# Reading a Nanobody Interface One Substitution at a Time

The target is the minor tail protein from Wilnyevirus, possibly one domain of it.

Target sequence: MSWQVELTKSLDEEGIVAYDVLDSTGHSLRVDVGTRQAIEIYRRGSAIGFSILEWDETGGLISEEHHTSIGLGEPTPVTIPLLVDITTSIYSEYE

Starting nanobody, numbered sequentially along the chain: QVQLVESGGGSVQAGGSLRLSCVASGDLSNVLQYGWFRQAPGKEREGVAALYPSKGSTYYADSVKGRFTVSLDNAKNTVYLQMNSLKPEDTALYYCAAITRTLDSSGRPIYDPYWGQGTQVTVSA

Predicted starting complex, target first:
Amino acid sequence: MSWQVELTKSLDEEGIVAYDVLDSTGHSLRVDVGTRQAIEIYRRGSAIGFSILEWDETGGLISEEHHTSIGLGEPTPVTIPLLVDITTSIYSEYE
Amino acid sequence: QVQLVESGGGSVQAGGSLRLSCVASGDLSNVLQYGWFRQAPGKEREGVAALYPSKGSTYYADSVKGRFTVSLDNAKNTVYLQMNSLKPEDTALYYCAAITRTLDSSGRPIYDPYWGQGTQVTVSA
């Protein structure tokens, strides 16, 4: 079971919907926030990164800003609760 | 800043028990989570157990659930890992970690891990 599936499930328990984005480097997760923004959650090396994406009214991507990261290796049931806490903290900034 | 010092590692036969200790010092007011991680040669460091002091919640890797127990003695600022029914697969360097949550000047959270030096656990068949 991938860490993306485990995190998606845990976020759903908190009322936060996450969805997969797949590219040539692998999976990331997105959580839509605000009007035209999303949290992108991704793994780079030993770290999980959290960035904010923003689109204009026509759907063009206008920015990707690094928000935070944490270097604890591949997420597991031990570290997923921390990633949920980080995600919910960012999510609350847009409510 | 957080400092962590582990102790209690050693060699034991399969089926045996060990108790690891981690004394935390420095500014502990922002510690969100204490954890135990382990790393065997040639493998990526993996989370073993975590404890969240505010709620007392604990979490365990599936491979150790039911055998290992993490606990915190607030009076001594010491995190413990009780390891029972040890297996050769538990052989690794065990690290204590503390994850702090602080706010930057803009009010955004910053998450920082702090690590101990590690203590070796070796389980022979």

Every structure and every outcome below is computed by a structure prediction model, not measured at the bench.

## 1. L32→P, Y59→E and Y111→N

The triple variant's binding to the target is predicted to fall far short of the parent's, the parent being the best design so far and here the starting nanobody. In the parent, L32 (CDR1) sits lightly near the target's L82 and D85, Y59 (CDR2) rests on P81, and Y111 (CDR3) rests on I86. The variant has no reliably modelled pose, so its new contacts cannot be read. Two aromatic rings are replaced by a charged and a small polar side chain, which may suit these nonpolar neighbours poorly, but the three substitutions cannot be separated. The parent is unchanged.

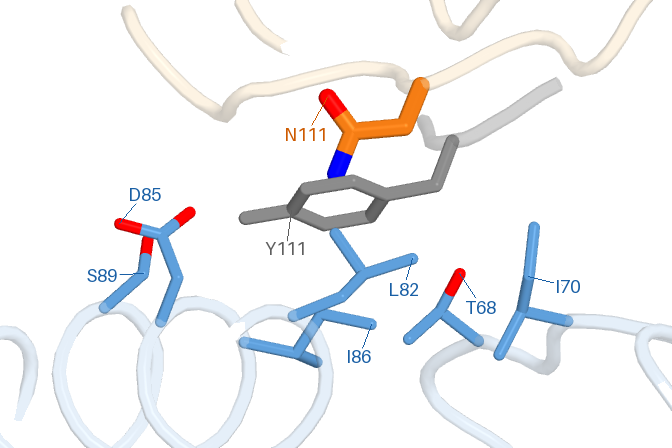
Close-up of Y111→N laid onto the earlier design's pose, with the old side chain in gray, the new one in orange and target residues T68, I70, L82, D85, I86 and S89 in blue. The close-ups each come from a single predicted structure, whose polar contacts are dashed; the discussion ignores those that don't recur across predictions.

## 2. A50→V and R108→Y

Set against the parent, the A50→V, R108→Y variant is computed to be a weaker binder of the target. In CDR2, V50 makes fuller contact with the target's V78 than A50 does. In CDR3, R108 gives up a salt bridge with E65, while Y108 keeps contact with H67 and adds E93. The binder's Y52 also loses its contact with P81. The missing charge pairing may contribute, but so may the bulkier residue 50, and this pair does not tell them apart. The parent stays.

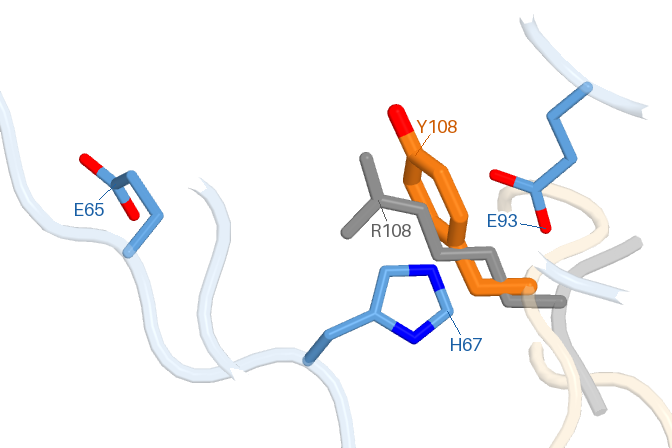
Close-up of R108→Y near target residues E65, H67 and E93.

## 3. P113→L

The modelled effect of P113→L on target engagement is an improvement relative to the parent. Residue 113 lies in CDR3, where P113 touches only the target's I70. L113 keeps that contact and extends to G71 and L72, and the binder's R101 gains a salt bridge with D85. A larger, flexible nonpolar side chain probably suits this greasy patch better than proline. The substitution is carried forward, and the new parent has L113.

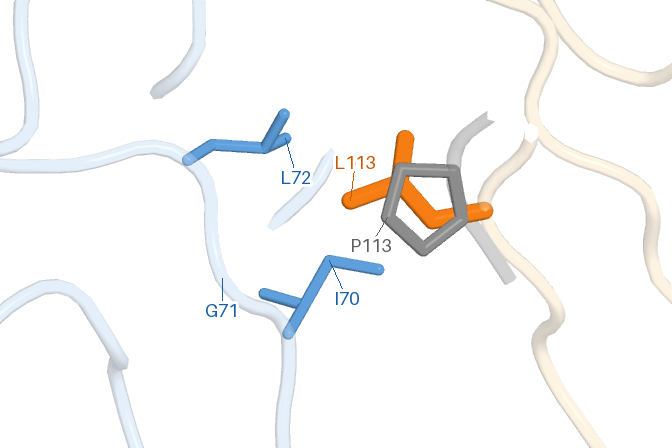
Close-up of P113→L near target residues I70, G71 and L72.

## 4. Y111→L

If Y111→L is introduced into the binder, binding to the target is predicted to weaken greatly. In this parent, Y111 (CDR3) touches L82 and I86 and hydrogen-bonds to D85, including its backbone, and to S89. L111 still meets I86 and picks up I70, but it has no hydrogen bonds to offer, and the salt bridge between the binder's R101 and the target's D85 disappears too. The likely lesson is that nonpolar contact alone does not replace tyrosine's polar role here. The parent is kept.

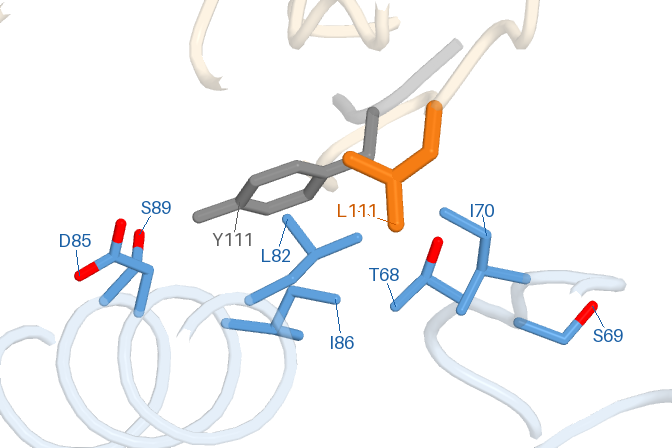
Close-up of Y111→L near target residues T68, S69, I70, L82, D85, I86 and S89.

## 5. L113→Q

L113→Q gives what is probably a worse binder, according to the prediction. This CDR3 position now holds the leucine that touches I70, G71 and L72. Q113 retains I70 and G71 and adds a hydrogen bond to the backbone of G71, but loses L72; nearby, the binder's I99 gains contact with I70. One plausible reading is that a polar side chain pays a cost in nonpolar surroundings that its new hydrogen bond does not recover. L113 remains in the parent.

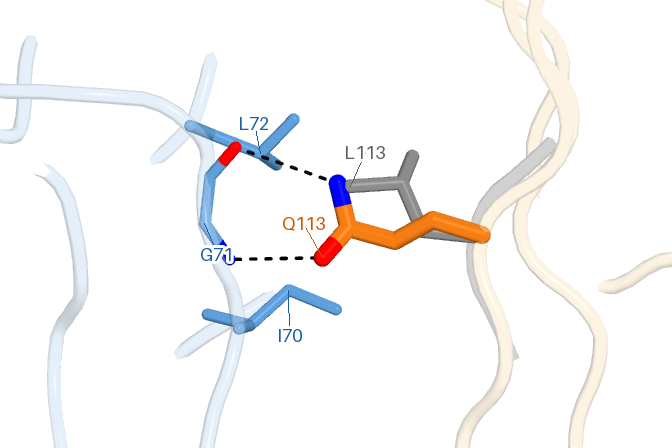
Close-up of L113→Q near target residues I70, G71 and L72.

## 6. Q33→R

Taken alone, the Q33→R variant may well bind the target far less tightly than the parent, if the prediction holds. Q33, in CDR1, makes only slight contact with the target's L82. With R33 the model settles on no dependable pose, so there are no replacement contacts to compare. A long, charged side chain beside a leucine is a plausible source of trouble, though the contacts cannot confirm it. The parent is unchanged.

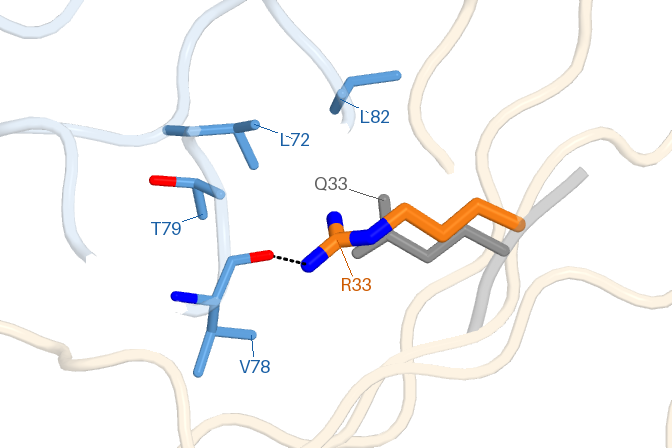
Close-up of Q33→R near target residues L72, V78, T79 and L82.

## 7. Y59→F, R101→I and L113→Y

This triple variant's binding to the target is predicted to be much poorer than the parent's. In the parent, Y59 (CDR2) rests on P81, R101 (CDR3) forms a salt bridge with D85, and L113 (CDR3) covers I70, G71 and L72. The variant's pose is too uncertain to show what F59, I101 and Y113 do. I101 cannot pair with D85's charge, which may matter, but the result belongs to all three substitutions together. None is carried forward.

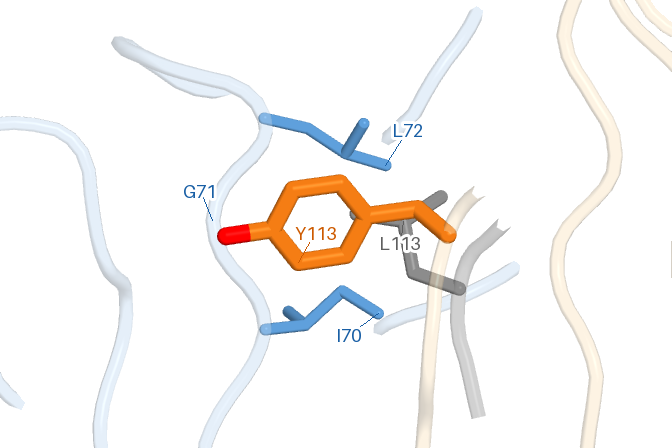
Close-up of L113→Y near target residues I70, G71 and L72.

## 8. A50→L, R108→K and P109→K

Set against the parent, the A50→L, R108→K, P109→K variant is modelled as a far weaker binder of the target. L50 (CDR2) gains fuller contact with V78. In CDR3, K108 has only light contact with H67 and E93, and K109 only grazes H67, S89 and E93, where P109 had sat firmly against all three. The binder's Y52 loses P81 and its framework W115 loses L72. Crowding from the larger residue 50 could explain those distant losses, but the variant does not isolate it. The parent stays.

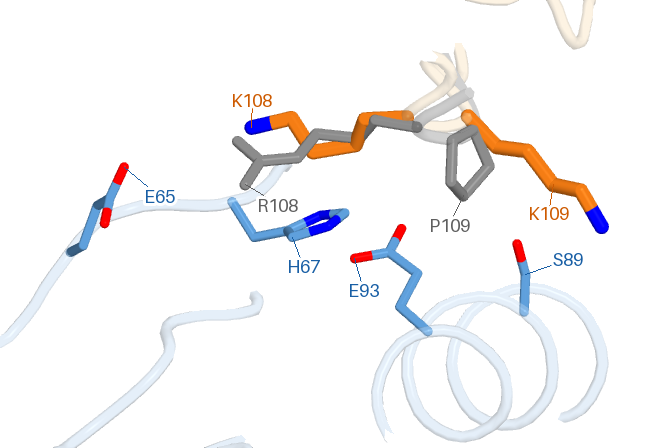
Close-up of R108→K and P109→K near target residues E65, H67, S89 and E93.

## 9. Q33→Y and P109→A

The computed effect of Q33→Y with P109→A on target engagement is an improvement relative to the parent. In CDR1, Y33 rests on L82 and hydrogen-bonds to the backbone of V78, where Q33 had only a faint contact with L82. In CDR3, A109 has weaker contact with H67, S89 and E93 than P109 had. The binder's R108 gains a hydrogen bond to H67, while Y111 loses L82. The visible gains at residue 33 suggest that an aromatic side chain suits this spot, but the two substitutions were not tested apart. Both are carried into the new parent.

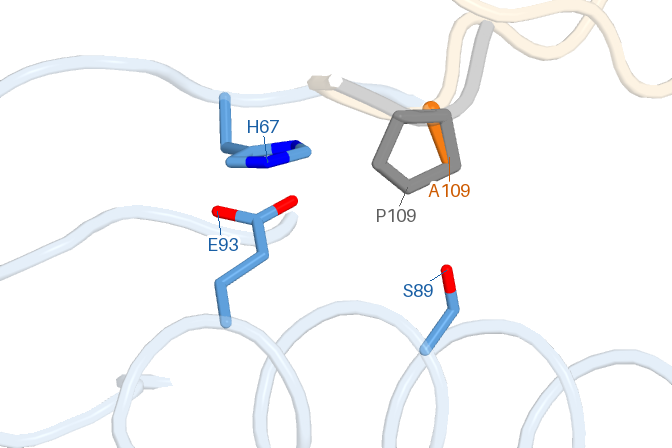
Close-up of P109→A near target residues H67, S89 and E93.

## 10. I99→V

If I99→V is introduced into the binder, binding to the target is predicted to improve. I99, in CDR3, rests on L82; the smaller V99 keeps L82 and adds I70. The binder's Y111 gains a hydrogen bond to the backbone of D85, while R108 loses its salt bridge with E65. Valine remains nonpolar, and its smaller size may let the loop settle more favourably. V99 joins the parent.

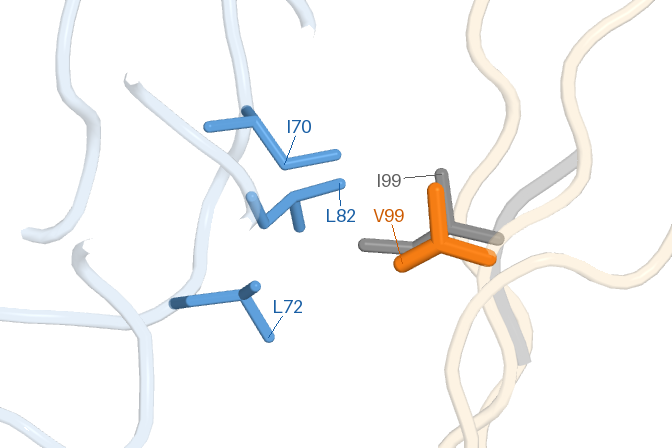
Close-up of I99→V near target residues I70, L72 and L82.

## 11. Y111→R

Y111→R is probably a worse binder, on the model's estimate. The parent's Y111 (CDR3) hydrogen-bonds to D85, including its backbone, and rests on I86. R111 keeps I86 and forms a salt bridge with D85, but the hydrogen bonds are gone. Opposite charges attract, yet here the swap seems not to make up for losing tyrosine's mix of ring and polar group. The parent keeps Y111.

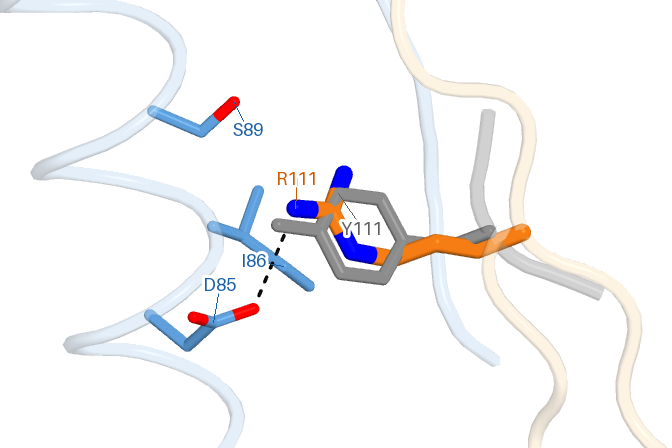
Close-up of Y111→R near target residues D85, I86 and S89.

## 12. R108→S

Taken alone, the R108→S variant may well bind the target about as tightly as the parent, by prediction. In CDR3, R108 touches H67 and hydrogen-bonds to it. S108 is much shorter and uncharged; it leaves H67 and hydrogen-bonds to E93 instead. One polar contact appears to stand in for another. The substitution is not carried forward.

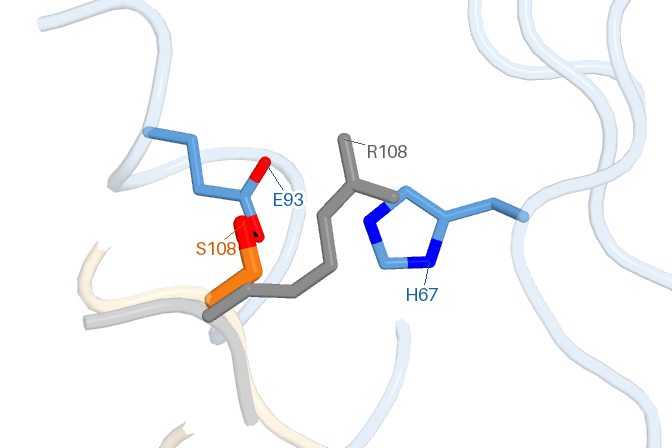
Close-up of R108→S near target residues H67 and E93.

## 13. R108→K

The R108→K variant's binding to the target is predicted to match the parent's closely. K108 preserves the positive charge in CDR3, but it moves from H67, which R108 contacts and hydrogen-bonds, to E93. A positive side chain near a glutamate is reasonable chemistry, which may offset the lost histidine contact. R108 stays in the parent.

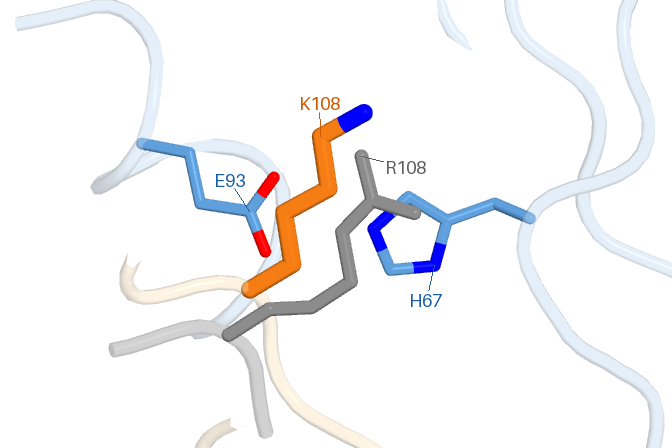
Close-up of R108→K near target residues H67 and E93.

## 14. L32→I

Set against the parent, the L32→I variant is expected to be an equivalent binder of the target. Both L32 and I32, in CDR1, rest on L82, and no other contact changes. The two side chains are alike in size and polarity, which probably explains the similar result. The parent retains L32.

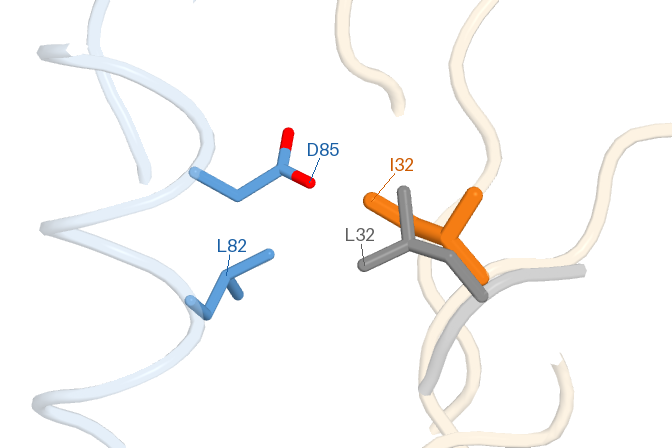
Close-up of L32→I near target residues L82 and D85.

## 15. A50→P, R108→Y and L113→M

The predicted effect of A50→P, R108→Y and L113→M on target engagement is a large reduction relative to the parent. P50 (CDR2) loses A50's contact with V78. In CDR3, Y108 trades a hydrogen bond to H67 for added contact with E93, and M113 meets I70 and L72 rather than G71 and L72. The binder's Y33 gains a hydrogen bond to D85, but L32 loses L82, Y52 loses its hydrogen bond to L82's backbone, and R101 loses its salt bridge with D85. The damage is widespread, and no single substitution can be blamed. The parent is unchanged.

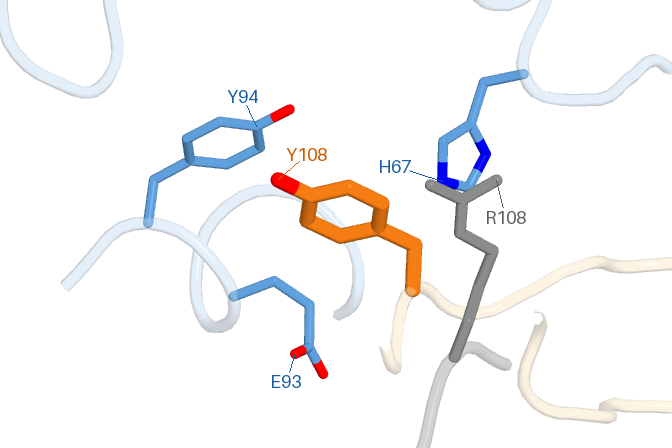
Close-up of R108→Y near target residues H67, E93 and Y94.

## 16. L32→K and Y59→V

If L32→K and Y59→V are introduced into the binder, binding to the target is predicted to stay about the same. K32 (CDR1) gives up L82 for a salt bridge with D85, while the binder's R101 loses its own salt bridge with that residue. In CDR2, V59 shifts from P81 to P77 and V78. One positive charge seems to replace another at D85, which may explain the balance. Neither substitution is carried forward.

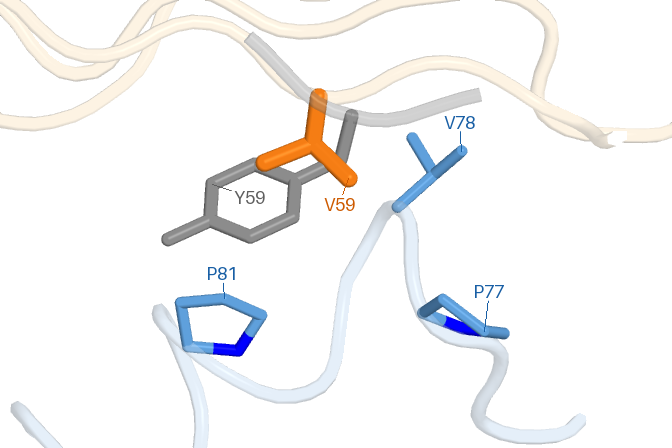
Close-up of Y59→V near target residues P77, V78 and P81.

## 17. A50→L

A50→L is probably a much worse binder, as modelled. L50 (CDR2) still rests on V78, just as A50 does. The binder's E44 gains a hydrogen bond to E74's backbone and R108 a salt bridge with E65, yet L32 loses L82, and Y52 loses both P81 and its hydrogen bond to V78's backbone. The added bulk probably disturbs these neighbours. This substitution stands by itself, so the large predicted loss belongs to it. The parent keeps A50.

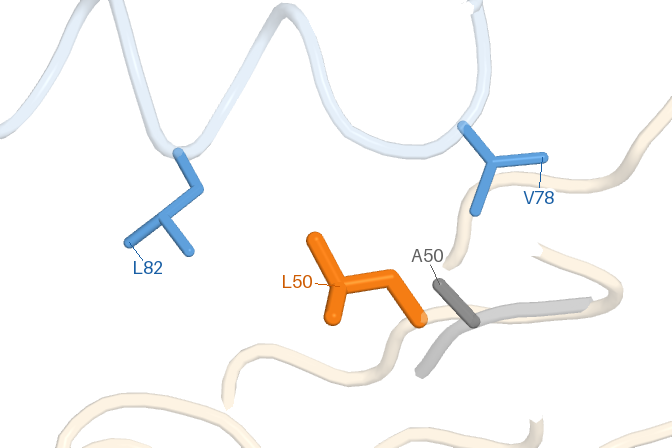
Close-up of A50→L near target residues V78 and L82.

## 18. L32→V, Y33→F and A109→H

Taken together, L32→V, Y33→F and A109→H may well bind the target more tightly than the parent, the model predicts. In CDR1, V32 has only light contact with L82 and D85, while F33 loses Y33's hydrogen bond to V78's backbone but touches both L72 and L82. In CDR3, H109 turns A109's faint contact into a firm one with S89 and E93, with hydrogen bonds to both. The binder's Y111 gains a hydrogen bond to S89, and R108 loses one to H67. Histidine's polar ring plausibly helps beside S89 and E93, but credit stays shared. All three enter the new parent.

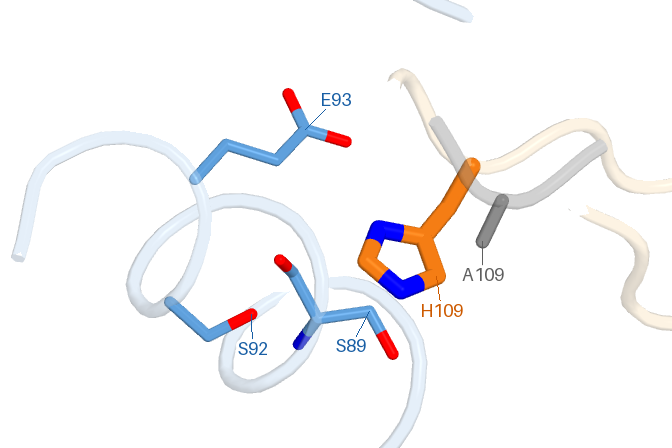
Close-up of A109→H near target residues S89, S92 and E93.

## 19. Y59→N

The Y59→N variant's binding to the target is predicted to run level with the parent's. In CDR2, Y59 rests on P81; N59 gives that up for a hydrogen bond to the backbone of P77. A polar contact seems to compensate for the lost ring. The parent keeps Y59.

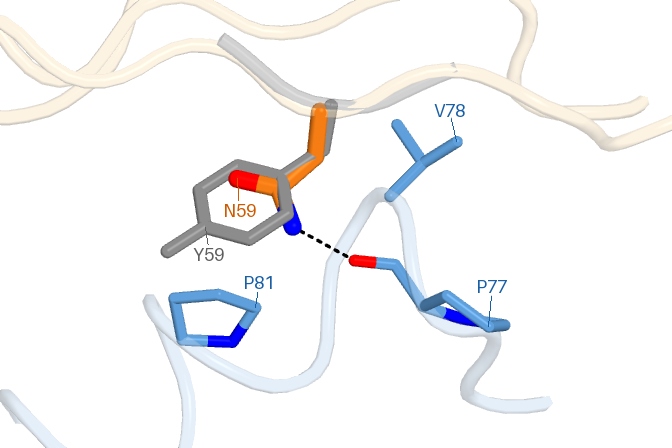
Close-up of Y59→N near target residues P77, V78 and P81.

## What this target wants from a binder

The best design overall is the parent that emerged from the L32→V, Y33→F, A109→H variant. It also carries P113→L and I99→V, and it is predicted to bind far better than the starting nanobody.

Final sequence: QVQLVESGGGSVQAGGSLRLSCVASGDLSNVVFYGWFRQAPGKEREGVAALYPSKGSTYYADSVKGRFTVSLDNAKNTVYLQMNSLKPEDTALYYCAAVTRTLDSSGRHIYDLYWGQGTQVTVSA

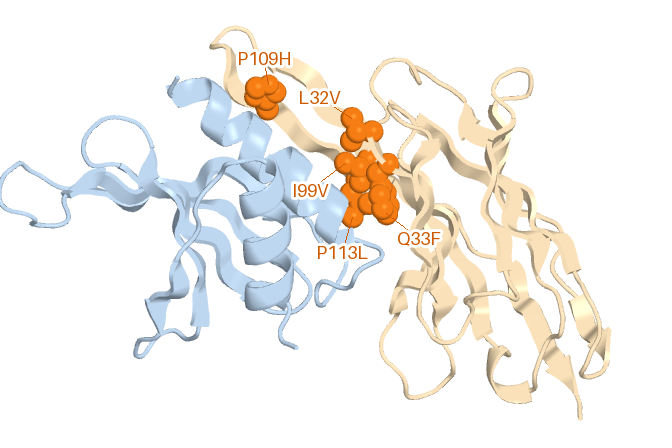
The whole final complex, with the target in pale blue, the binder in pale orange and the side chains that differ from the start shown as orange spheres.

The predictions favor a nonpolar core around the target's I70, L72 and L82. The binder's L113 is the clearest case: leucine improves on proline, and glutamine loses ground. Tyrosine and methionine appear there only in poor combinations, so they are not judged separately. V99 serves the same patch and is favored over the bulkier isoleucine. At residue 33, aromatic side chains appear in both improved combinations, whereas arginine alone is predicted to be very harmful. F37 and W115, framework residues that also contact L72, were never varied.

Beside this core, the binder's Y111 needs to be both aromatic and polar. It meets I86 while hydrogen-bonding to D85 and S89, and neither leucine nor arginine replaces it in prediction. R101 pairs with D85, although its own importance was never isolated. H109 reaches S89 and E93 in the best design, and a polar ring looks promising there, with its share of the credit still uncertain.

Residue 50 should stay small. Leucine alone is predicted to cost a great deal, and valine and proline occur only in weaker combinations. Other positions are more forgiving: serine or lysine at 108, isoleucine at 32 and asparagine at 59 all leave predicted binding about level.

The predictions therefore favor filling the nonpolar patch with well-sized side chains, keeping Y111, and placing polar groups near D85, S89 and E93. They advise against bulk at residue 50, arginine at residue 33, and a polar side chain in place of L113.